The binder covered a mostly helical face of the target, subunit IIA of a PTS lactose/cellobiose transporter from Bacillota, where methionines and other nonpolar side chains lay among polar and charged ones.

Target sequence: MKGLENILMELVCYAGNAKSMALQAVMKAENKDMEAAKEKLQDAKGELHKAHTIQTDLMTKEIQGEPIEKSILLIHAQDHFMAANTVIELAERFLRLYENFKR

Starting minibinder, 94 residues: SNIFEKLISGIDGEHPAIRLFLKLLLFALKQALETKDPEFRQNIIENAKSESKDLATDEDIKEALEKIDEAVELAAKDKKSVKKFIKVVEKALQ

Predicted complex (target, then binder):
Amino acid sequence: MKGLENILMELVCYAGNAKSMALQAVMKAENKDMEAAKEKLQDAKGELHKAHTIQTDLMTKEIQGEPIEKSILLIHAQDHFMAANTVIELAERFLRLYENFKR
Amino acid sequence: SNIFEKLISGIDGEHPAIRLFLKLLLFALKQALETKDPEFRQNIIENAKSESKDLATDEDIKEALEKIDEAVELAAKDKKSVKKFIKVVEKALQ
Repeated sequence: MKGLENILMELVCYAGNAKSMALQAVMKAENKDMEAAKEKLQDAKGELHKAHTIQTDLMTKEIQGEPIEKSILLIHAQDHFMAANTVIELAERFLRLYENFKR
Repeated sequence: SNIFEKLISGIDGEHPAIRLFLKLLLFALKQALETKDPEFRQNIIENAKSESKDLATDEDIKEALEKIDEAVELAAKDKKSVKKFIKVVEKALQ
């Protein structure tokens, strides 16, 4: 049975994967492999979606009256989630820049 | 002899920071067995290094986490090594 600790660790891992894949996408664009870069960025977004699903489920439970324990692990997981969001948005912009200069 | 057991021998699996790191790592290693992406194992190396930096609050913990990071780099080379390392991590947590 999965408790809040395990759910938050999954959130941290999915967010970390998303961030790492987004950075890999930028590296592929730097090496002029735009098709691989776009594919890797889509993979990153898939991992972010898994993290977002966990976040949404937690928010839904809190809105329905189920208290969510506020802990350092929760803050840590939120930091990873927000960092992954930011990195993916920037990576998407970098891919667009490299695509424009390629022409 | 199992190189992963040697690398993390003497690590205090009861220390909260080390225990948290090992739990996160176990989840990531199991993901590495399920993936078809050969580059996914690079994710576990990068994620482990990032997390060990966050958790390294003193020199003793830093040394322990660096040994675990070294084991991650070795394990990430193939799925057979990942399976061996998973068993070592599970034993350290229990």

All structures and effects described here came from computer predictions of the interface, and none was measured. Each variant was compared with the parent sequence, meaning the best design up to that point.

The first variant put valine in place of the binder's loop residue Asp37 and, on helix 3, alanine in place of Glu46 and lysine in place of Glu51. It was predicted to weaken binding greatly. The three acids had made, respectively, a salt bridge to target Lys40, a hydrogen bond to target Ser20, and hydrogen bonds to target His76 and His80. No reliable bound arrangement emerged, so blaming the loss of those interactions was only an inference.

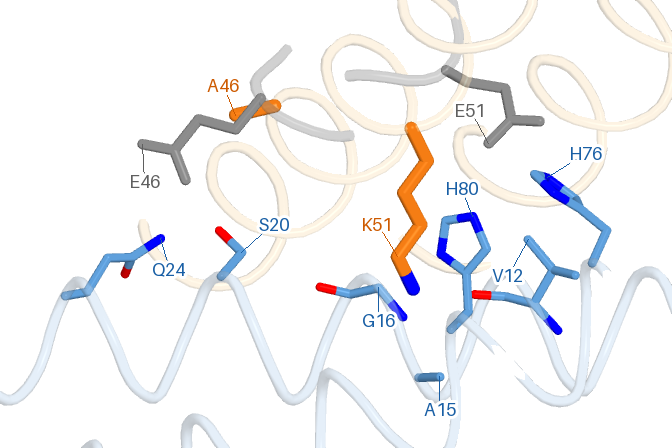
Lysine in place of Glu51 and alanine in place of Glu46, overlaid on the parent's pose near target Ser20, His76 and His80, with old side chains gray, new ones orange and target residues blue. Only one of the repeated predictions is pictured each time, with dashes for its possible hydrogen bonds; a bond that most other predictions lack is treated as absent in the text.

Isoleucine in place of Phe40 and leucine in place of Asn43, both on helix 3, weakened predicted binding. Phe40 had rested against target Asn17 and Met21, while Asn43 had hydrogen-bonded to target Ser20 and Gln24. The new side chains offered neither a broad ring nor an amide, but the variant's placement was too uncertain to show which mattered.

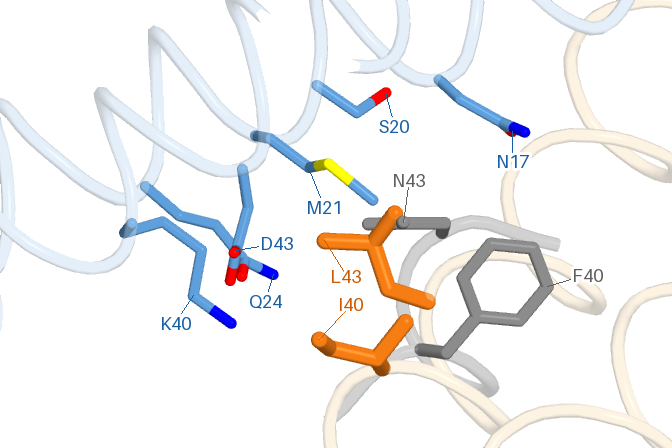
Leucine in place of Asn43 and isoleucine in place of Phe40, by target Asn17, Ser20, Met21 and Gln24.

Next came glutamate in place of Gln31 on helix 2, with alanine in place of Gln42 and glutamine in place of Asn47 on helix 3. Modelled binding became much weaker, with no trustworthy pose. Gln31 and Asn47 had both hydrogen-bonded to target Asn17, whereas Gln42 had only grazed target Gln24, making disruption around Asn17 a plausible cause.

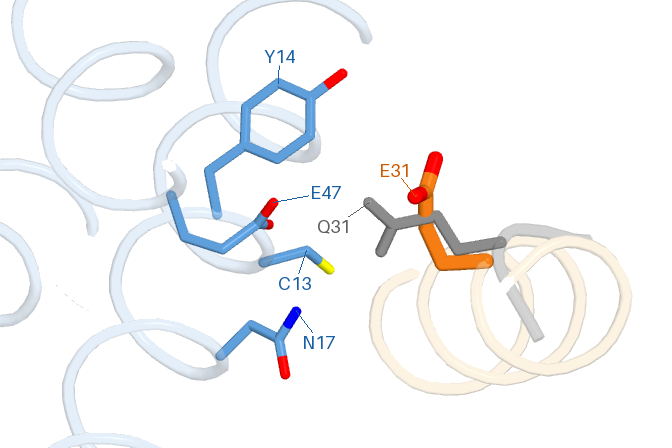
Glutamate in place of Gln31, near target Cys13, Tyr14, Asn17 and Glu47.

A variant with glutamate in place of Asn47 and histidine in place of Glu51 was predicted to weaken binding. Asn47 had lain against target Gly16, where a longer, charged side chain might fit poorly, and Glu51 had offered a carboxylate to the target's histidines. The new contacts could not be assigned with confidence.

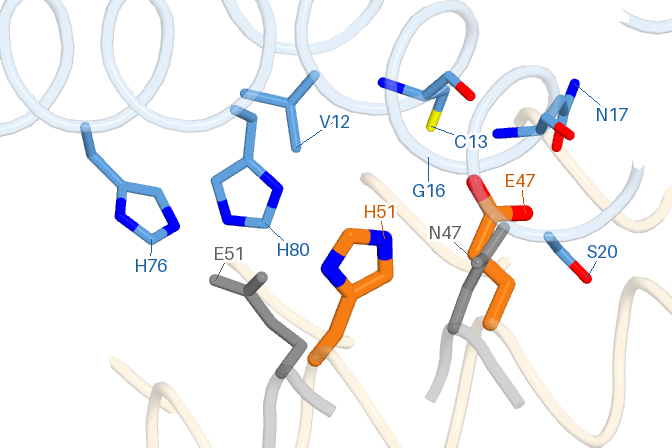
Glutamate in place of Asn47 and histidine in place of Glu51, by target Gly16, Asn17, His76 and His80.

With arginine in place of Leu24 on helix 2 and aspartate in place of Glu46, predicted binding weakened sharply. Leu24 had nestled against target Met9 and Val12, a nonpolar patch likely to disfavor a buried charge. The shorter aspartate might also have missed target Ser20, though no dependable pose supported either idea.

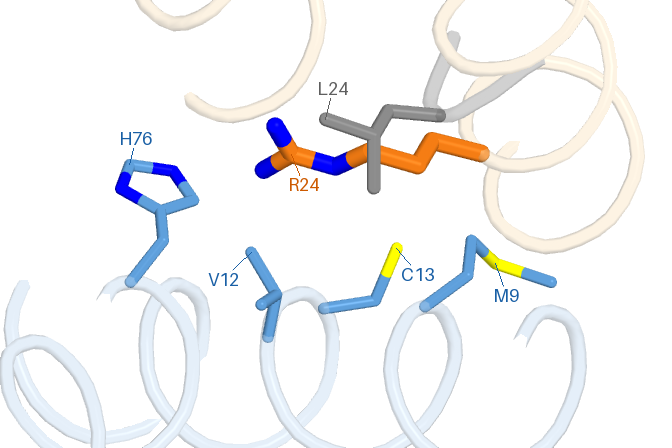
Arginine in place of Leu24, among target Met9, Val12, Cys13 and His76.

Alanine in place of Leu26 on helix 2, with isoleucine in place of Asn43 and phenylalanine in place of Leu55 on helix 3, was predicted to strengthen binding. Ile43 gave up asparagine's hydrogen bonds and lay across target Asn17, Ser20, Met21 and Gln24, suggesting that nonpolar packing could serve there. Positions 26 and 55 had no consistent target contact before or after. Leucine at 43 had appeared in a losing variant, so either shape or the accompanying mutations mattered. All three mutations entered the parent sequence.

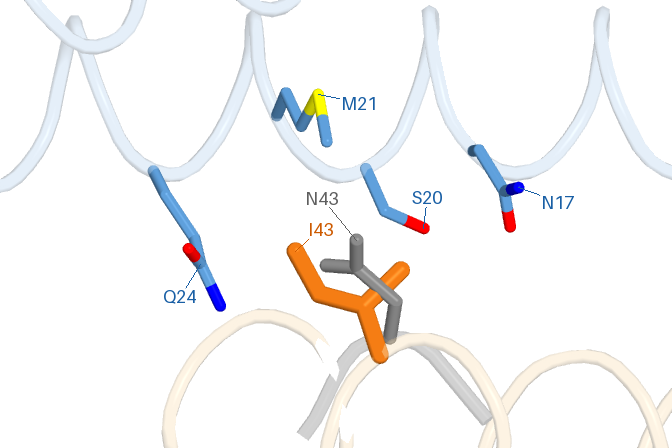
Isoleucine in place of Asn43, beside target Asn17, Ser20, Met21 and Gln24.

Glutamate in place of the loop residue Thr35, paired with glutamine in place of Asn47, greatly weakened computed binding and left the pose unresolved. Thr35 had made no lasting contact, but Asn47 had hydrogen-bonded to the backbone of target Gly16 and to target Asn17 and Ser20. Glutamine's extra methylene may have pushed the amide out of register.

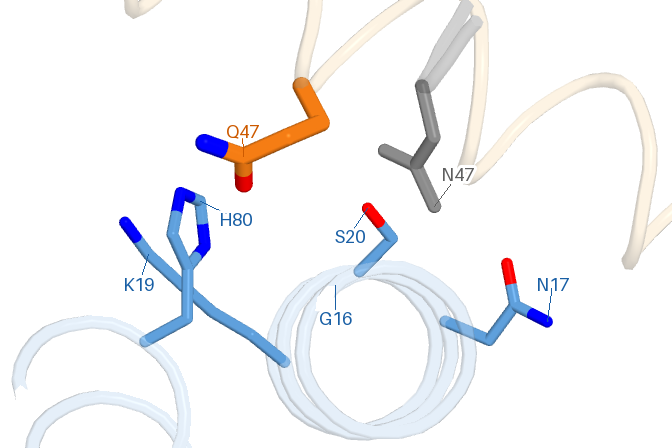
Glutamine in place of Asn47, overlaid on the parent's pose near target Gly16, Asn17 and Ser20.

Another variant had lysine in place of Pro16 and tyrosine in place of Lys23 on helix 2, plus lysine in place of Phe40. Predicted binding grew stronger. Where proline had made no steady contact, Lys16 formed a salt bridge with target Glu5, previously the partner of Lys23. Tyr23 spread over target Asn6, Met9 and Glu10, hydrogen-bonding to Glu10. The binder's Lys40 kept phenylalanine's contact with target Met21 and paired with target Asp43. Matching lysines to acids while adding a ring probably helped, and the three were carried forward together.

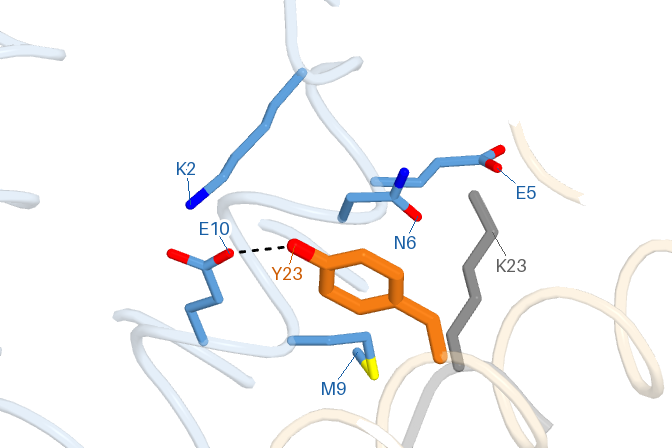
Tyrosine in place of Lys23, near target Glu5, Asn6, Met9 and Glu10.

Glutamate in place of Asp54 on helix 3 and alanine in place of Val82 on helix 5 strengthened modelled binding, and both were kept. Glu54 preserved the hydrogen bond to target His76, while position 82 stayed out of steady contact. The binder's Phe55 now reached target Leu73 and His76, perhaps because the longer acid let the helix settle differently.

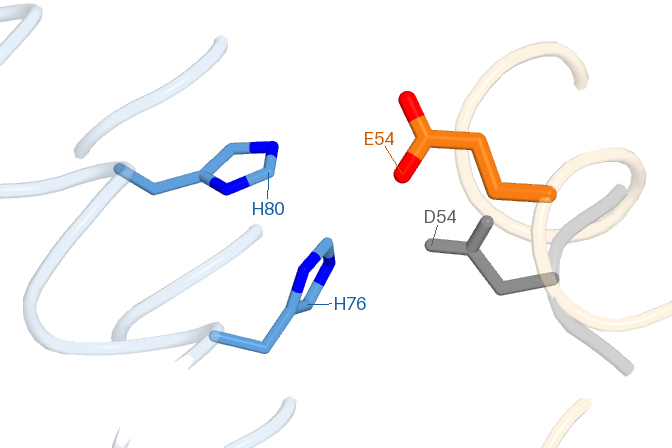
Glutamate in place of Asp54, with target His76 and His80.

A single mutation on helix 2, isoleucine in place of Phe21, was predicted to strengthen binding and joined the parent sequence. Neither side chain consistently touched the target, so the effect was presumably indirect, perhaps through the binder's own packing. Elsewhere, Tyr23 renewed its contact with target Met9, Gln31 hydrogen-bonded to target Asn17, and Asn47 to the backbone of target Cys13.

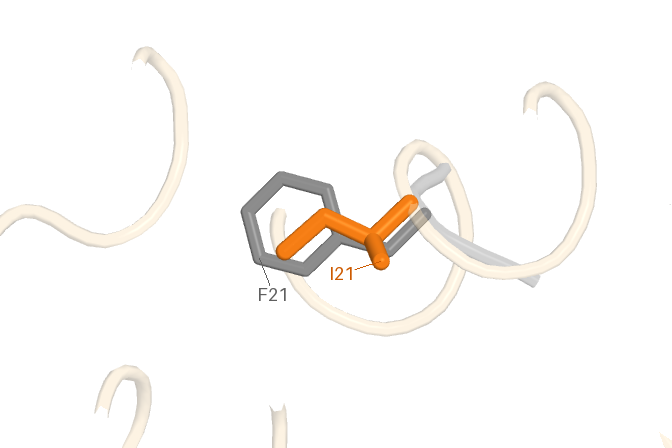
Isoleucine in place of Phe21, with no target residue near enough to show.

Leucine in place of Tyr23, leucine in place of Ala28 on the same helix, and tyrosine in place of Glu51 made predicted binding far weaker. The mutations removed the hydroxyl that had bonded to target Glu10 and the carboxylate that had bonded to target His80, and added bulk where alanine had just brushed target Cys13. Without a credible pose, the cause remained open.

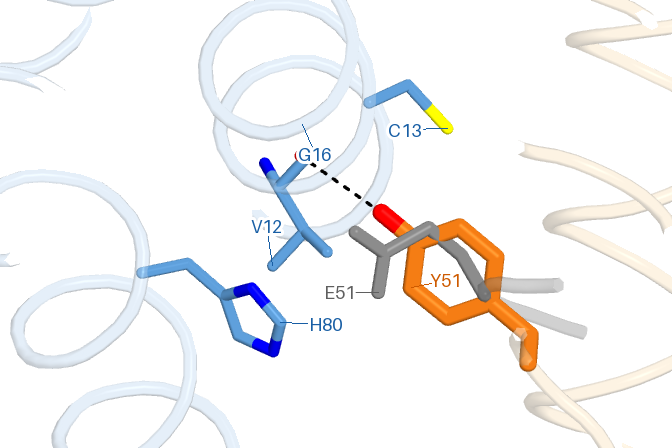
Tyrosine in place of Glu51, by target Val12, Cys13, Gly16 and His80.

For histidine in place of Tyr23 and arginine in place of Phe27 on helix 2, with leucine in place of Ile44 on helix 3, the prediction was much weaker binding and no settled placement. Phe27 had covered target Glu10, Cys13 and Tyr14, and Ile44 had touched target Met21. Replacing both large rings may have stripped away too much packing.

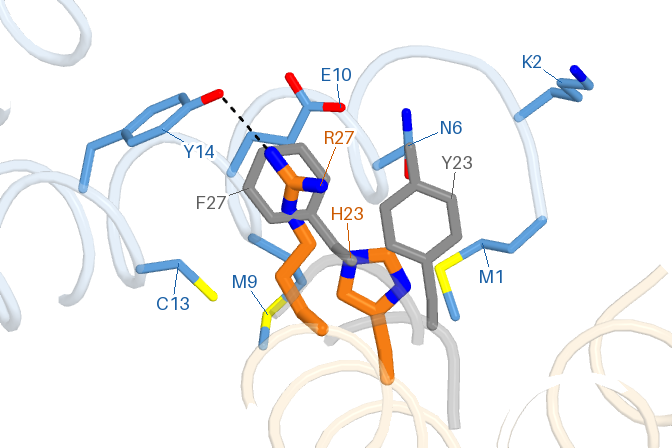
Histidine in place of Tyr23 and arginine in place of Phe27, along target Asn6, Met9, Glu10, Cys13 and Tyr14.

Lysine in place of Glu51 with isoleucine in place of Phe55 was predicted to weaken binding severely. Lys51 still lay against target Val12 and His80 but lacked glutamate's hydrogen bond to His80, which lysine could not accept. Ile55 retained target Met9 but no longer reached target Leu73. Either loss could have contributed.

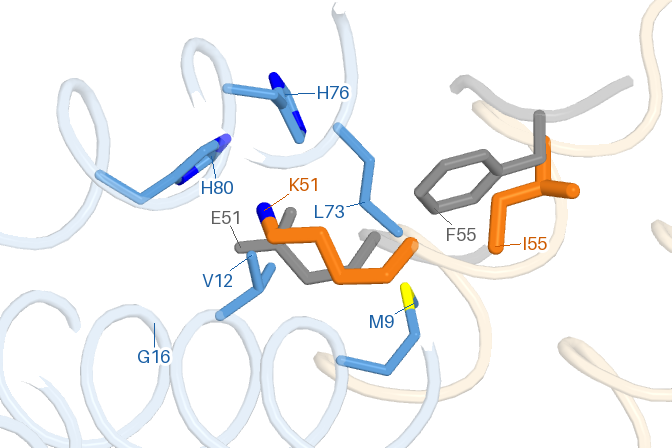
Lysine in place of Glu51 and isoleucine in place of Phe55, near target Met9, Val12, Leu73 and His80.

Combining leucine in place of Lys16, histidine in place of Tyr23 and serine in place of Phe55 weakened expected binding by a wide margin. Leu16 touched target Glu5 without the salt bridge, His23 lost target Glu10, and Ser55 let go of target Met9 and Leu73. The hydrogen bond from Glu54 to target His76 also disappeared, so the damage was probably cumulative.

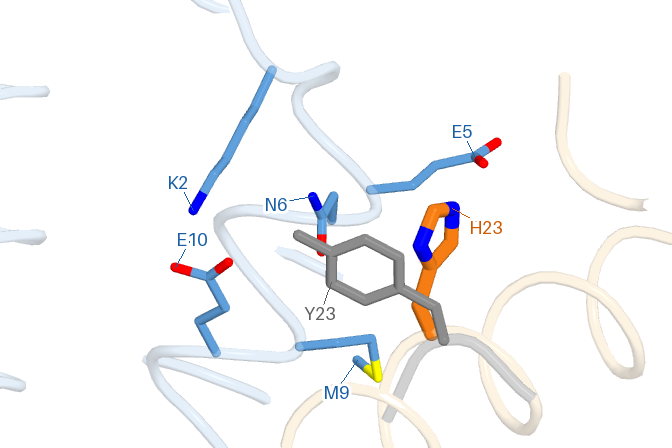
Histidine in place of Tyr23, near target Asn6, Met9 and Glu10.

Arginine in place of Leu20 on helix 2, valine in place of Ile44 and isoleucine in place of Glu51 left predicted binding about the same. Arg20 stayed against target Met9 and added a salt bridge to target Glu5, while position 44 switched from target Met21 to Asn17. Ile51 kept only target Val12, but Glu54 took over the hydrogen bond to target His80. Gains and losses apparently balanced, and the parent sequence was retained.

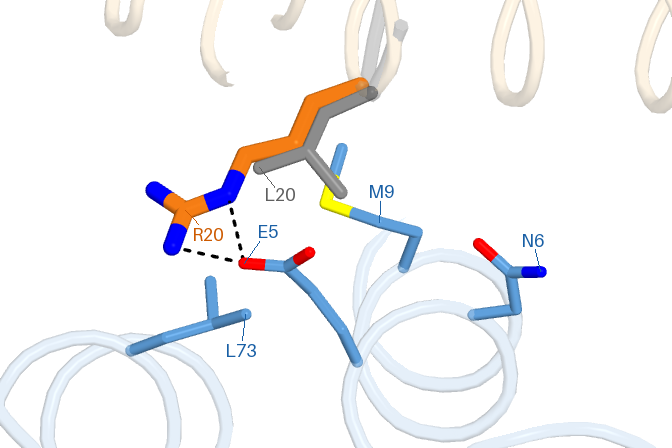
Arginine in place of Leu20, by target Glu5, Asn6, Met9 and Leu73.

Histidine in place of Phe27 and tryptophan in place of Glu39 on helix 3 made little difference to computed binding and were not adopted. His27 still covered target Glu10 and Cys13 and now hydrogen-bonded to target Tyr14. Trp39 exchanged salt bridges with target Lys28 and Lys40 for packing against target Met21, Gln24 and Lys40, possibly an even trade.

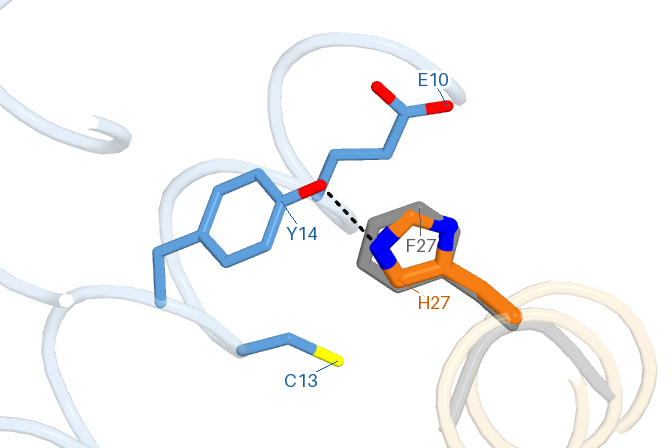
Histidine in place of Phe27, beside target Glu10, Cys13 and Tyr14.

The best design, predicted to bind far more strongly than the start and with a confidently modelled interface, carried Lys16, Ile21, Tyr23, Ala26, Lys40, Ile43, Glu54, Phe55 and Ala82.

Its sequence: SNIFEKLISGIDGEHKAIRLILYLLAFALKQALETKDPEKRQIIIENAKSESKEFATDEDIKEALEKIDEAVELAAKDKKSAKKFIKVVEKALQ

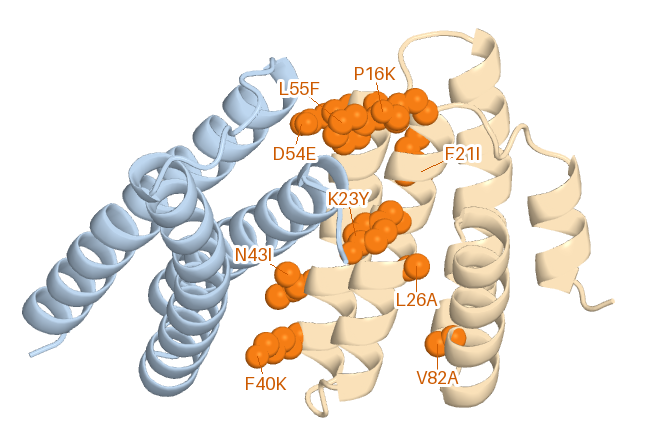
The whole final complex, with the target pale blue, the binder pale orange and side chains that differ from the start as orange spheres.

The predictions favored a binder that met this target with helices 2 and 3. On helix 2, that meant a positive charge at 16 for target Glu5, leucines at 20 and 24 for target Met9, tyrosine at 23 for target Glu10, a ring at 27 over target Cys13, and an amide at 31 for target Asn17. On helix 3, they favored side chains at 40, 43 and 44 with hydrocarbon to lay against target Met21, a compact asparagine at 47 by target Gly16, acids at 51 and 54 for target His80 and His76, and phenylalanine at 55 spanning target Met9 and Leu73. Isoleucine at 21, outside the interface, was the only mutation shown to help by itself.

The changes to avoid were all seen in combinations, so each remained a suspect only: a longer side chain at 47, arginine at 24 or 27, leucine or histidine at 23, a smaller residue replacing Phe55, and removal of the acid at 51 without another hydrogen-bond partner for target His80.